# Nanobody design against a Bacillota HNH protein

The target is an HNH nuclease domain-containing protein from Bacillota, and the sequence used here may be just one domain of it. Its site spans a helical face, short strands and the neighboring loops.

Target sequence: MPRKSKNKFNIHGDIISIMREGWEQMAFATYREDYYEELSTHTWTLSNGYPTNATLGGGLHRYMMAKWYGDDVLRDLTEKGYVVDHMNNDHMDCRISNLEFLKHNRNVAKRTVFG

Starting nanobody (VHH): QVQLQESGGGLVMTGGSLRLSCAVSGRSLDLFDVAWFRQAPGKEREFVSGMMGSSGSTYSADSVKDRFTISRDKTKNTVYLQMNSLKPEDTAVYYCAAGVPSARRLIRSPEDAAYWGQGTQVTVSS

The two are predicted to dock like this:
Amino acid sequence: MPRKSKNKFNIHGDIISIMREGWEQMAFATYREDYYEELSTHTWTLSNGYPTNATLGGGLHRYMMAKWYGDDVLRDLTEKGYVVDHMNNDHMDCRISNLEFLKHNRNVAKRTVFG
Amino acid sequence: QVQLQESGGGLVMTGGSLRLSCAVSGRSLDLFDVAWFRQAPGKEREFVSGMMGSSGSTYSADSVKDRFTISRDKTKNTVYLQMNSLKPEDTAVYYCAAGVPSARRLIRSPEDAAYWGQGTQVTVSS
Repeated sequence: MPRKSKNKFNIHGDIISIMREGWEQMAFATYREDYYEELSTHTWTLSNGYPTNATLGGGLHRYMMAKWYGDDVLRDLTEKGYVVDHMNNDHMDCRISNLEFLKHNRNVAKRTVFG
Repeated sequence: QVQLQESGGGLVMTGGSLRLSCAVSGRSLDLFDVAWFRQAPGKEREFVSGMMGSSGSTYSADSVKDRFTISRDKTKNTVYLQMNSLKPEDTAVYYCAAGVPSARRLIRSPEDAAYWGQGTQVTVSS
């Protein structure tokens, strides 16, 4: 039976907004019917600035990529040294349009790139 | 489990045509950017043509863009490379590749892909 989450969830088009008392900003995810009940019946907390739930495997950004591409794809790419990166550097923004797999050493190179 | 299998290679005369197939299993090909690469003897694996999974938009290396067309059939979960006006320099092993889409990069180098087929030989004779 679903547990009631301590977050407040709203759906606006294909965007899920996620809030909790004490947060300074909302988190965002992409809506899709197949996982929304699971996502919205668990409590997401902040851990080092990342929305996180241990039962669902950790960070919301990784949860989203696992649901969108498959658990096997997330595992395969993690083993090949990829991380899930937030393109706008806002760790609260876990919409699929803002997430990508990025090779870990390329994250370091990103910090050193100058025009 | 994402797997790629190429087929359709063979021997063809200069000026001829050939269509390669890449069957994708495990996941819908729409979730992935896909691309064809080729490797001639003694050379590095090089980009040929690619397709963005979300939009179906295509892009090709300048050397083939007027002769080769990438396409897909979603019902068969299969990607194709139509090769026309073949030249001896097109002789190579052709590889199908797939990667998860990136807003920052298309698949253009081997390191951009996460999944690879085993390859199919194309030989273009004079």

All structures here are predicted, and every verdict on binding is computed from them rather than measured. Numbering runs sequentially along each chain, without an antibody scheme. Each candidate is made from, and compared with, the best design so far, called the incumbent.

## CDR1 and CDR3 along the helices and strands

The first candidate carries D112G/Y115V in CDR3. Binder D112 has no stable partner on the target, while binder Y115 hydrogen-bonds to target D76. The candidate is predicted to bind more weakly, and the starting design remains the incumbent. No reliable binding arrangement emerges. Valine cannot replace the tyrosine's hydrogen bond, which is a plausible cause, though the glycine may also loosen the loop.

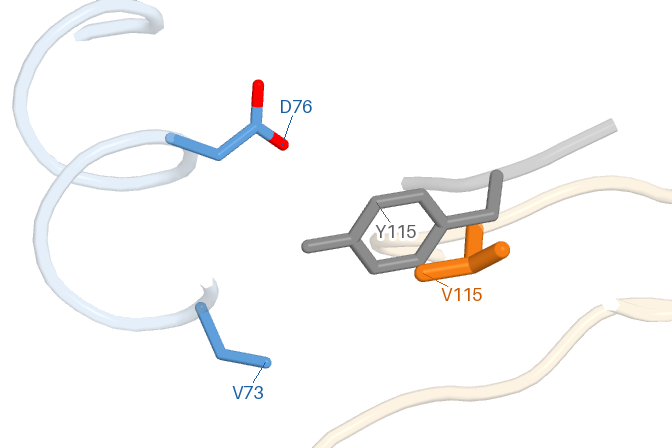
Y115V near target V73 and D76, with the old side chain gray, the new one orange and target residues blue. Throughout, dashed lines are the polar contacts of just the one model drawn; some don't hold up in repeat predictions, and the text doesn't count them.

L31Y/A103P alters a CDR1 leucine that rests against target Y69 and a CDR3 alanine that grazes target M87. The modelled interaction gets weaker, and the pair is dropped. The nanobody's placement becomes uncertain, so crowding by tyrosine and a backbone restricted by proline are both only possibilities.

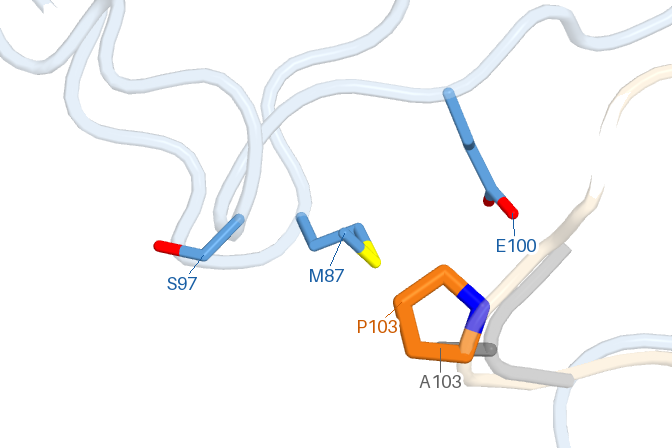
A103P with target M87, S97 and E100.

R104I replaces a CDR3 arginine that lies against target M87 and hydrogen-bonds to its backbone. Predicted binding is about the same, and the incumbent keeps arginine. The isoleucine contacts target K110, and its backbone pairs with that of target R111, so one set of contacts appears to compensate for the other.

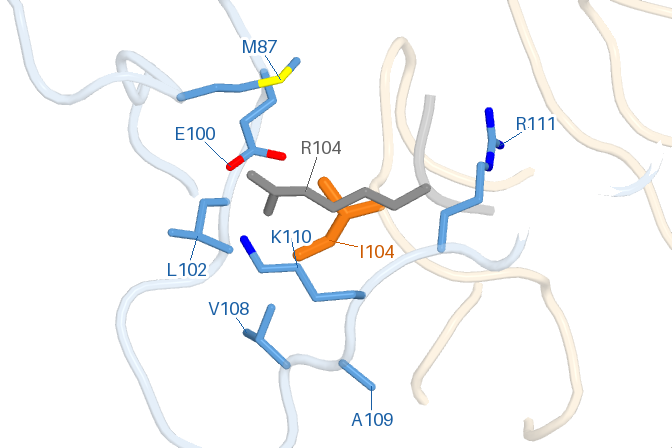
R104I among target M87, E100, L102, K110 and R111.

In CDR1, F32P removes a phenylalanine that only brushes target V73. This candidate is predicted to bind more weakly and is set aside. It has no dependable docked structure. Since the old contact is so light, the cost may lie in loop shape: proline constrains the backbone and removes a ring that could support the loop from within.

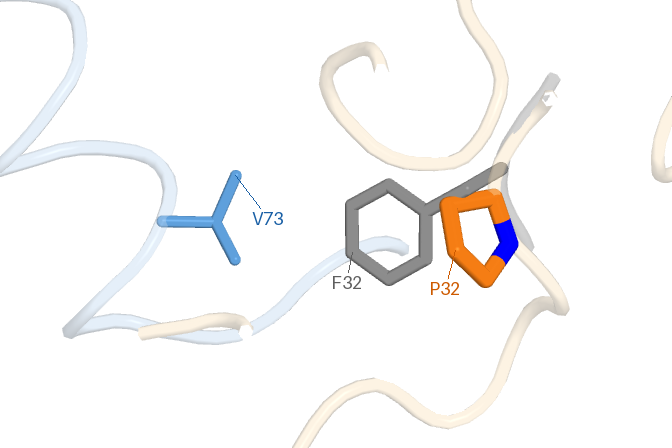
F32P near target V73, with the variant laid onto the earlier design's pose.

S102D/A114S changes a CDR3 serine that hydrogen-bonds to target E100 and an alanine at the edge of target L77 and K80. A weaker modelled interaction results, and neither change is kept. The complex is too uncertain to read contacts from. Repulsion between the new aspartate and target E100 is a reasonable guess, but its effect cannot be separated from that of A114S.

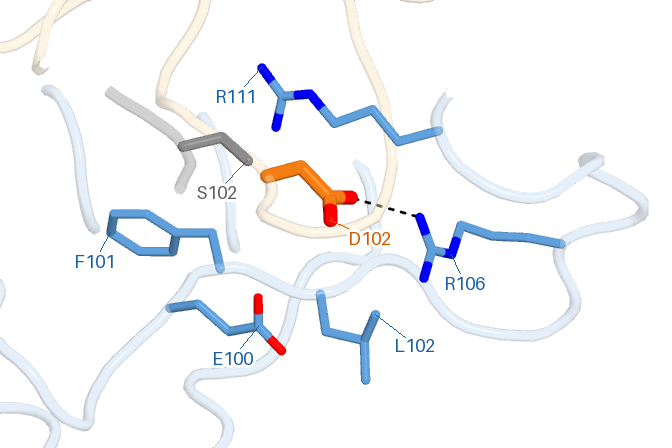
S102D with target E100, F101, L102, R106 and R111.

R27K exchanges one positive CDR1 side chain for another. The arginine forms a salt bridge with target D72 and leans on target V73. The candidate is predicted to bind more tightly and becomes the incumbent. Lysine preserves the salt bridge and adds a hydrogen bond to the backbone of target Y69 as the nanobody shifts position. Its compact charged tip may fit between these two partners more easily than arginine's broad one.

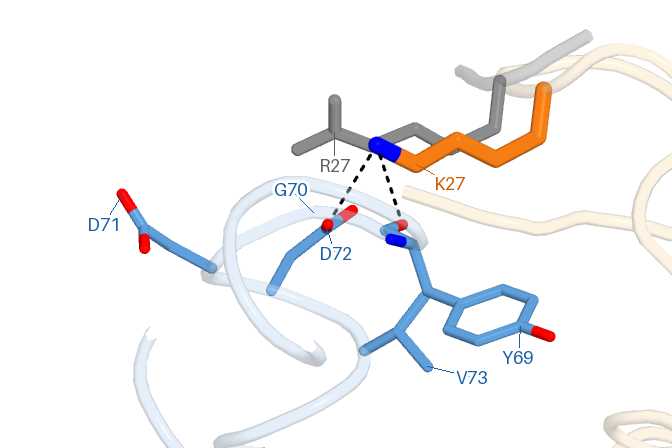
R27K beside target Y69, G70, D71, D72 and V73.

## The middle of CDR3 and the strand around target E100

A103S/R105Y comes next. In the new incumbent, binder A103 sits against target M87, and binder R105 presses on target R111, bringing two positive charges together. The modelled interaction gets stronger, and both changes are carried forward. The serine hydrogen-bonds to target E100 through both backbone and side chain, while the tyrosine lies against target R106 and V108. Binder R104 gains contact with target L102, although hydrogen bonds from binder S102 to target E100 and from the binder A114 backbone to target K80 disappear. Relief of charge repulsion and the new contacts could each contribute.

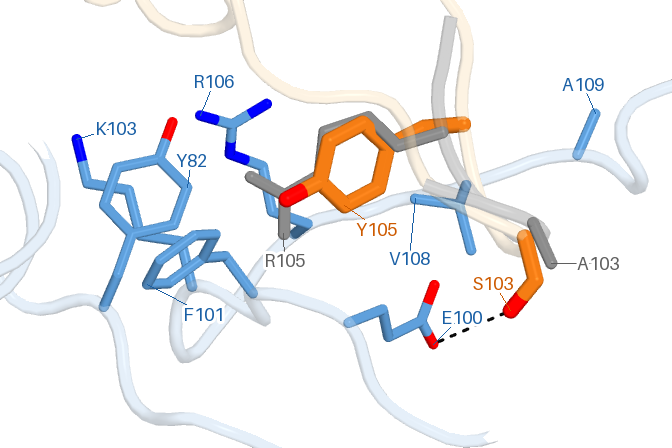
A103S/R105Y with target Y82, E100, K103, R106 and V108, the old binder laid onto the new pose.

S102G strips the side chain from a serine that now makes only glancing contact with target E100. Binding is predicted to be weaker, so serine stays. The nanobody moves, leaving glycine just within reach of target Y69. Binder V100 gains packing with target Y82, and binder P101 with target Y69 and V73, but binder S103 loses both hydrogen bonds to target E100 and binder R104 loses its salt bridge to target D85. The serine may help hold the loop in register for its neighbors.

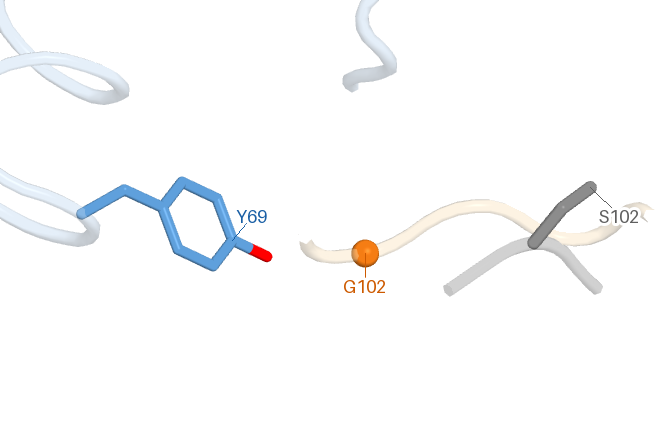
S102G near target Y69, with the old binder superimposed on the new pose.

S102Q/R104T lengthens that same lightly engaged serine and replaces an arginine that now bridges to target D85 and E100 while touching target L102. The pair is predicted to bind more weakly and is not adopted. Glutamine finds a hydrogen bond to the backbone of target F101, but threonine merely skims target T112. The lost salt bridges probably outweigh the new bond, though the glutamine may carry its own cost.

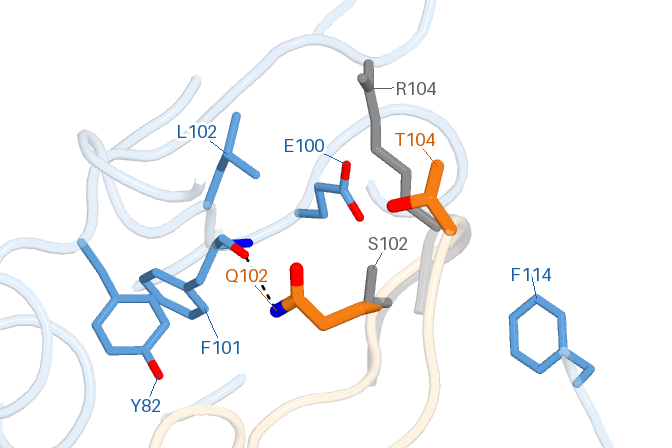
S102Q/R104T with target Y82, E100, F101, L102 and F114, the old binder laid onto the new pose.

## Contacts around target D76, Y69 and R106

Y115N shortens the tyrosine that both hydrogen-bonds to target D76 and rests against it. The modelled interaction gets much weaker, and the incumbent stands. The candidate cannot be placed on the target with confidence. Asparagine can form hydrogen bonds, so polarity alone seems insufficient. The ring's reach and packing probably matter, which also fits the earlier candidate containing Y115V.

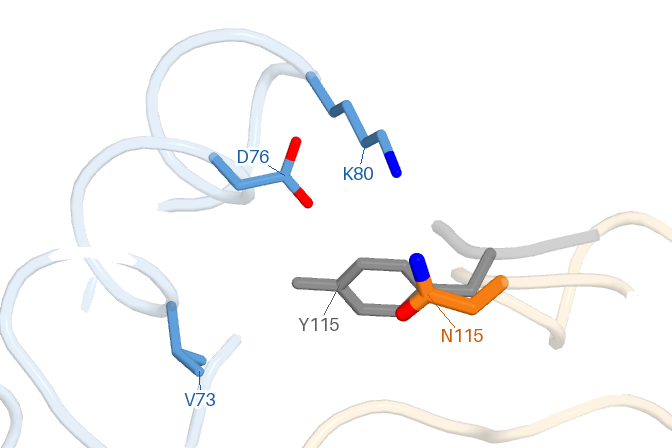
Y115N beside target V73, D76 and K80.

L31Y/Y105R enlarges the leucine on target Y69 and restores arginine in place of the tyrosine on target R106 and V108. This candidate is predicted to bind far more weakly and is discarded. No trustworthy contacts can be assigned. Returning a positive charge to a basic target loop may be unfavorable, but L31Y also appears in an earlier unsuccessful pair, and neither change is tested alone.

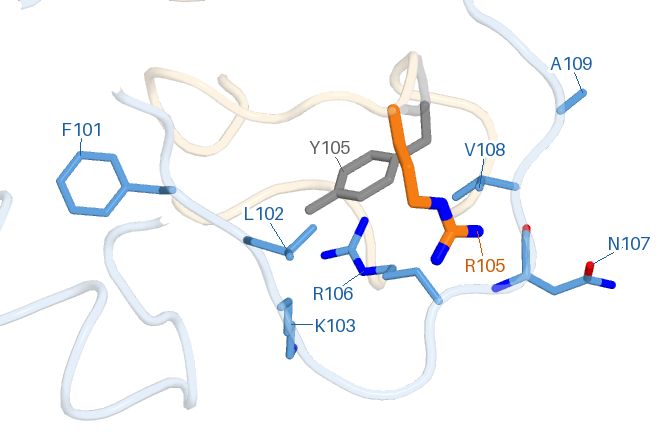
Y105R near target K103, R106 and V108, with the variant laid onto the earlier design's pose.

S102Y puts an aromatic ring where serine grazes target E100. The result is a much weaker modelled interaction, and serine is again retained. The tyrosine settles against target Y69 and the nanobody shifts, bringing binder V100 onto target Y82 and binder P101 onto target Y69 and F101. As with glycine, binder S103 loses its bonds to target E100 and binder R104 its bridge to target D85. Both removing and enlarging this side chain seem to disturb a polar network that extra packing does not replace.

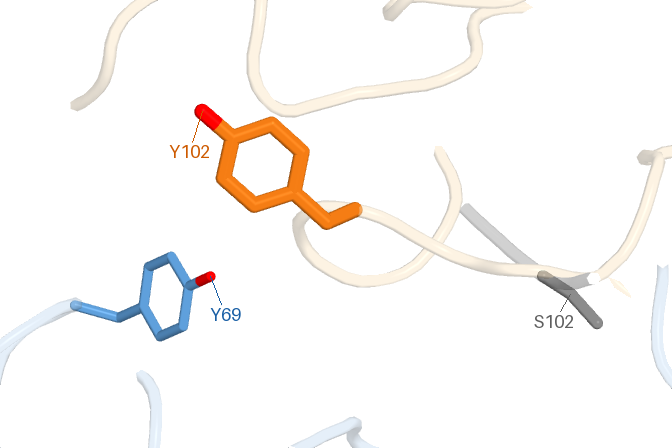
S102Y near target Y69, with the old binder superimposed on the new pose.

## CDR2 and the CDR3 stretch around binder V100

M52L/G99N changes one residue in CDR2 and one in CDR3, neither in consistent contact with the target. The candidate is predicted to bind more tightly and takes over as incumbent. The leucine still has no steady partner, while the asparagine hydrogen-bonds to target Y82. Binder P101 also gains packing against target Y69, and binder E111 forms a salt bridge with target R106. The asparagine's bond offers one explanation, but an indirect effect of M52L cannot be excluded.

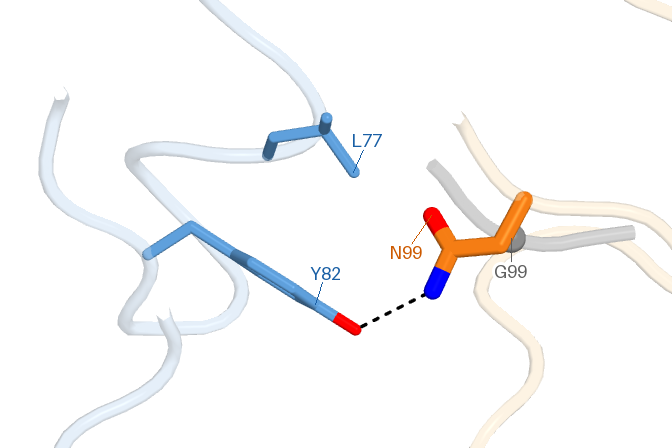
G99N with target L77 and Y82.

P101E replaces the proline now lying against target Y69. The modelled interaction gets stronger, and the change is kept. The glutamate hydrogen-bonds to target R111 through its own backbone. Binder D33 gains a salt bridge to that arginine, and binder S102 bonds to target Y69 through backbone and side chain, while binder S103 gives up its bonds to target E100. Because the glutamate forms no salt bridge itself, the benefit may come from a loop that can rearrange once proline is gone.

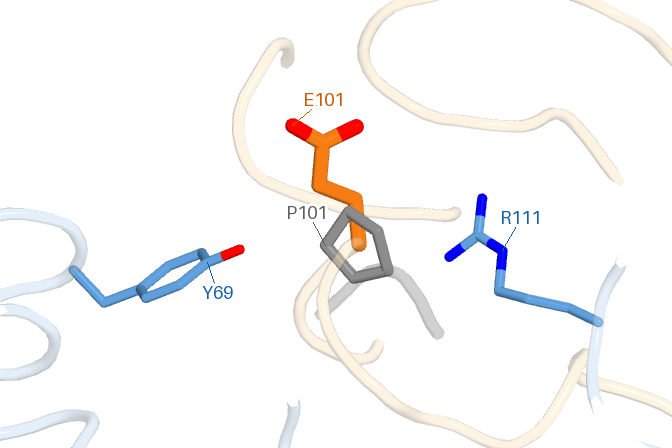
P101E with target Y69 and R111.

R104V removes the arginine that forms salt bridges with target D85 and E100, lies against target E100 and L102, and pairs its backbone with those of target F101 and R111. The candidate is predicted to bind more weakly, so arginine remains. Valine preserves the packing but none of the polar bonds. The earlier tolerance of isoleucine suggests that the charge pays off only once the loop places it beside the two acidic residues.

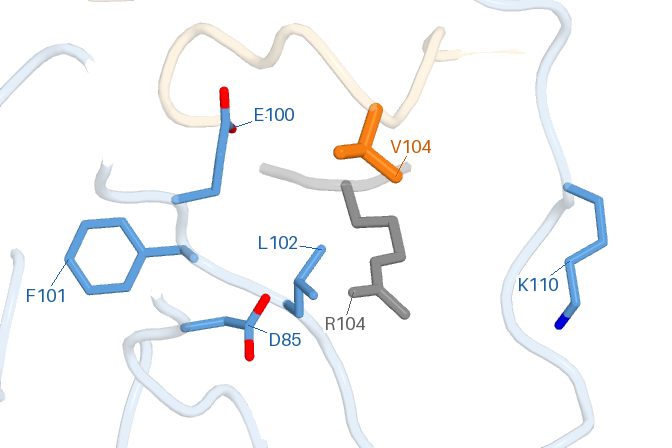
R104V among target D85, E100, F101, L102 and K110.

## The whole interface

The best design overall carries R27K/M52L/G99N/P101E/A103S/R105Y. It is predicted to bind far more tightly than the starting nanobody, and its interface is modelled with confidence.

Final sequence: QVQLQESGGGLVMTGGSLRLSCAVSGKSLDLFDVAWFRQAPGKEREFVSGMLGSSGSTYSADSVKDRFTISRDKTKNTVYLQMNSLKPEDTAVYYCAANVESSRYLIRSPEDAAYWGQGTQVTVSS

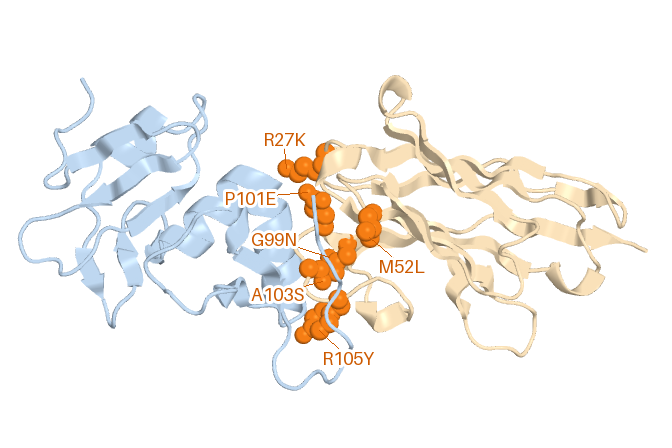
The final complex, with the target pale blue, the binder pale orange and side chains that differ from the start as orange spheres.

On the helical face, the predictions favor lysine at binder position 27, reaching target D72 and the Y69 backbone, and tyrosine at binder position 115 against target D76. Aliphatic side chains supply packing: binder L31 meets target Y69, and binder V100 meets target Y69, L77 and F101.

Across the strands and loops, they favor complementary charges, with binder R104 facing target D85 and E100, and binder D33 and D112 facing target R111 and R106 respectively. Binder N99 offers a hydrogen bond to target Y82, and the ring of binder Y105 spreads across target Y82, L102, K103, R106 and V108, although each arrives as half of a pair. Within CDR3, glutamate is preferred to proline at position 101, and a small polar serine suits position 102.

The predictions argue against shortening binder Y115, putting proline at binder position 32, using glycine or a bulky ring at binder position 102, or removing the charge of binder R104 once its salt bridges form. Paired changes also cast doubt on tyrosine at binder position 31 and on a positive charge at binder position 105, beside the target's basic loop.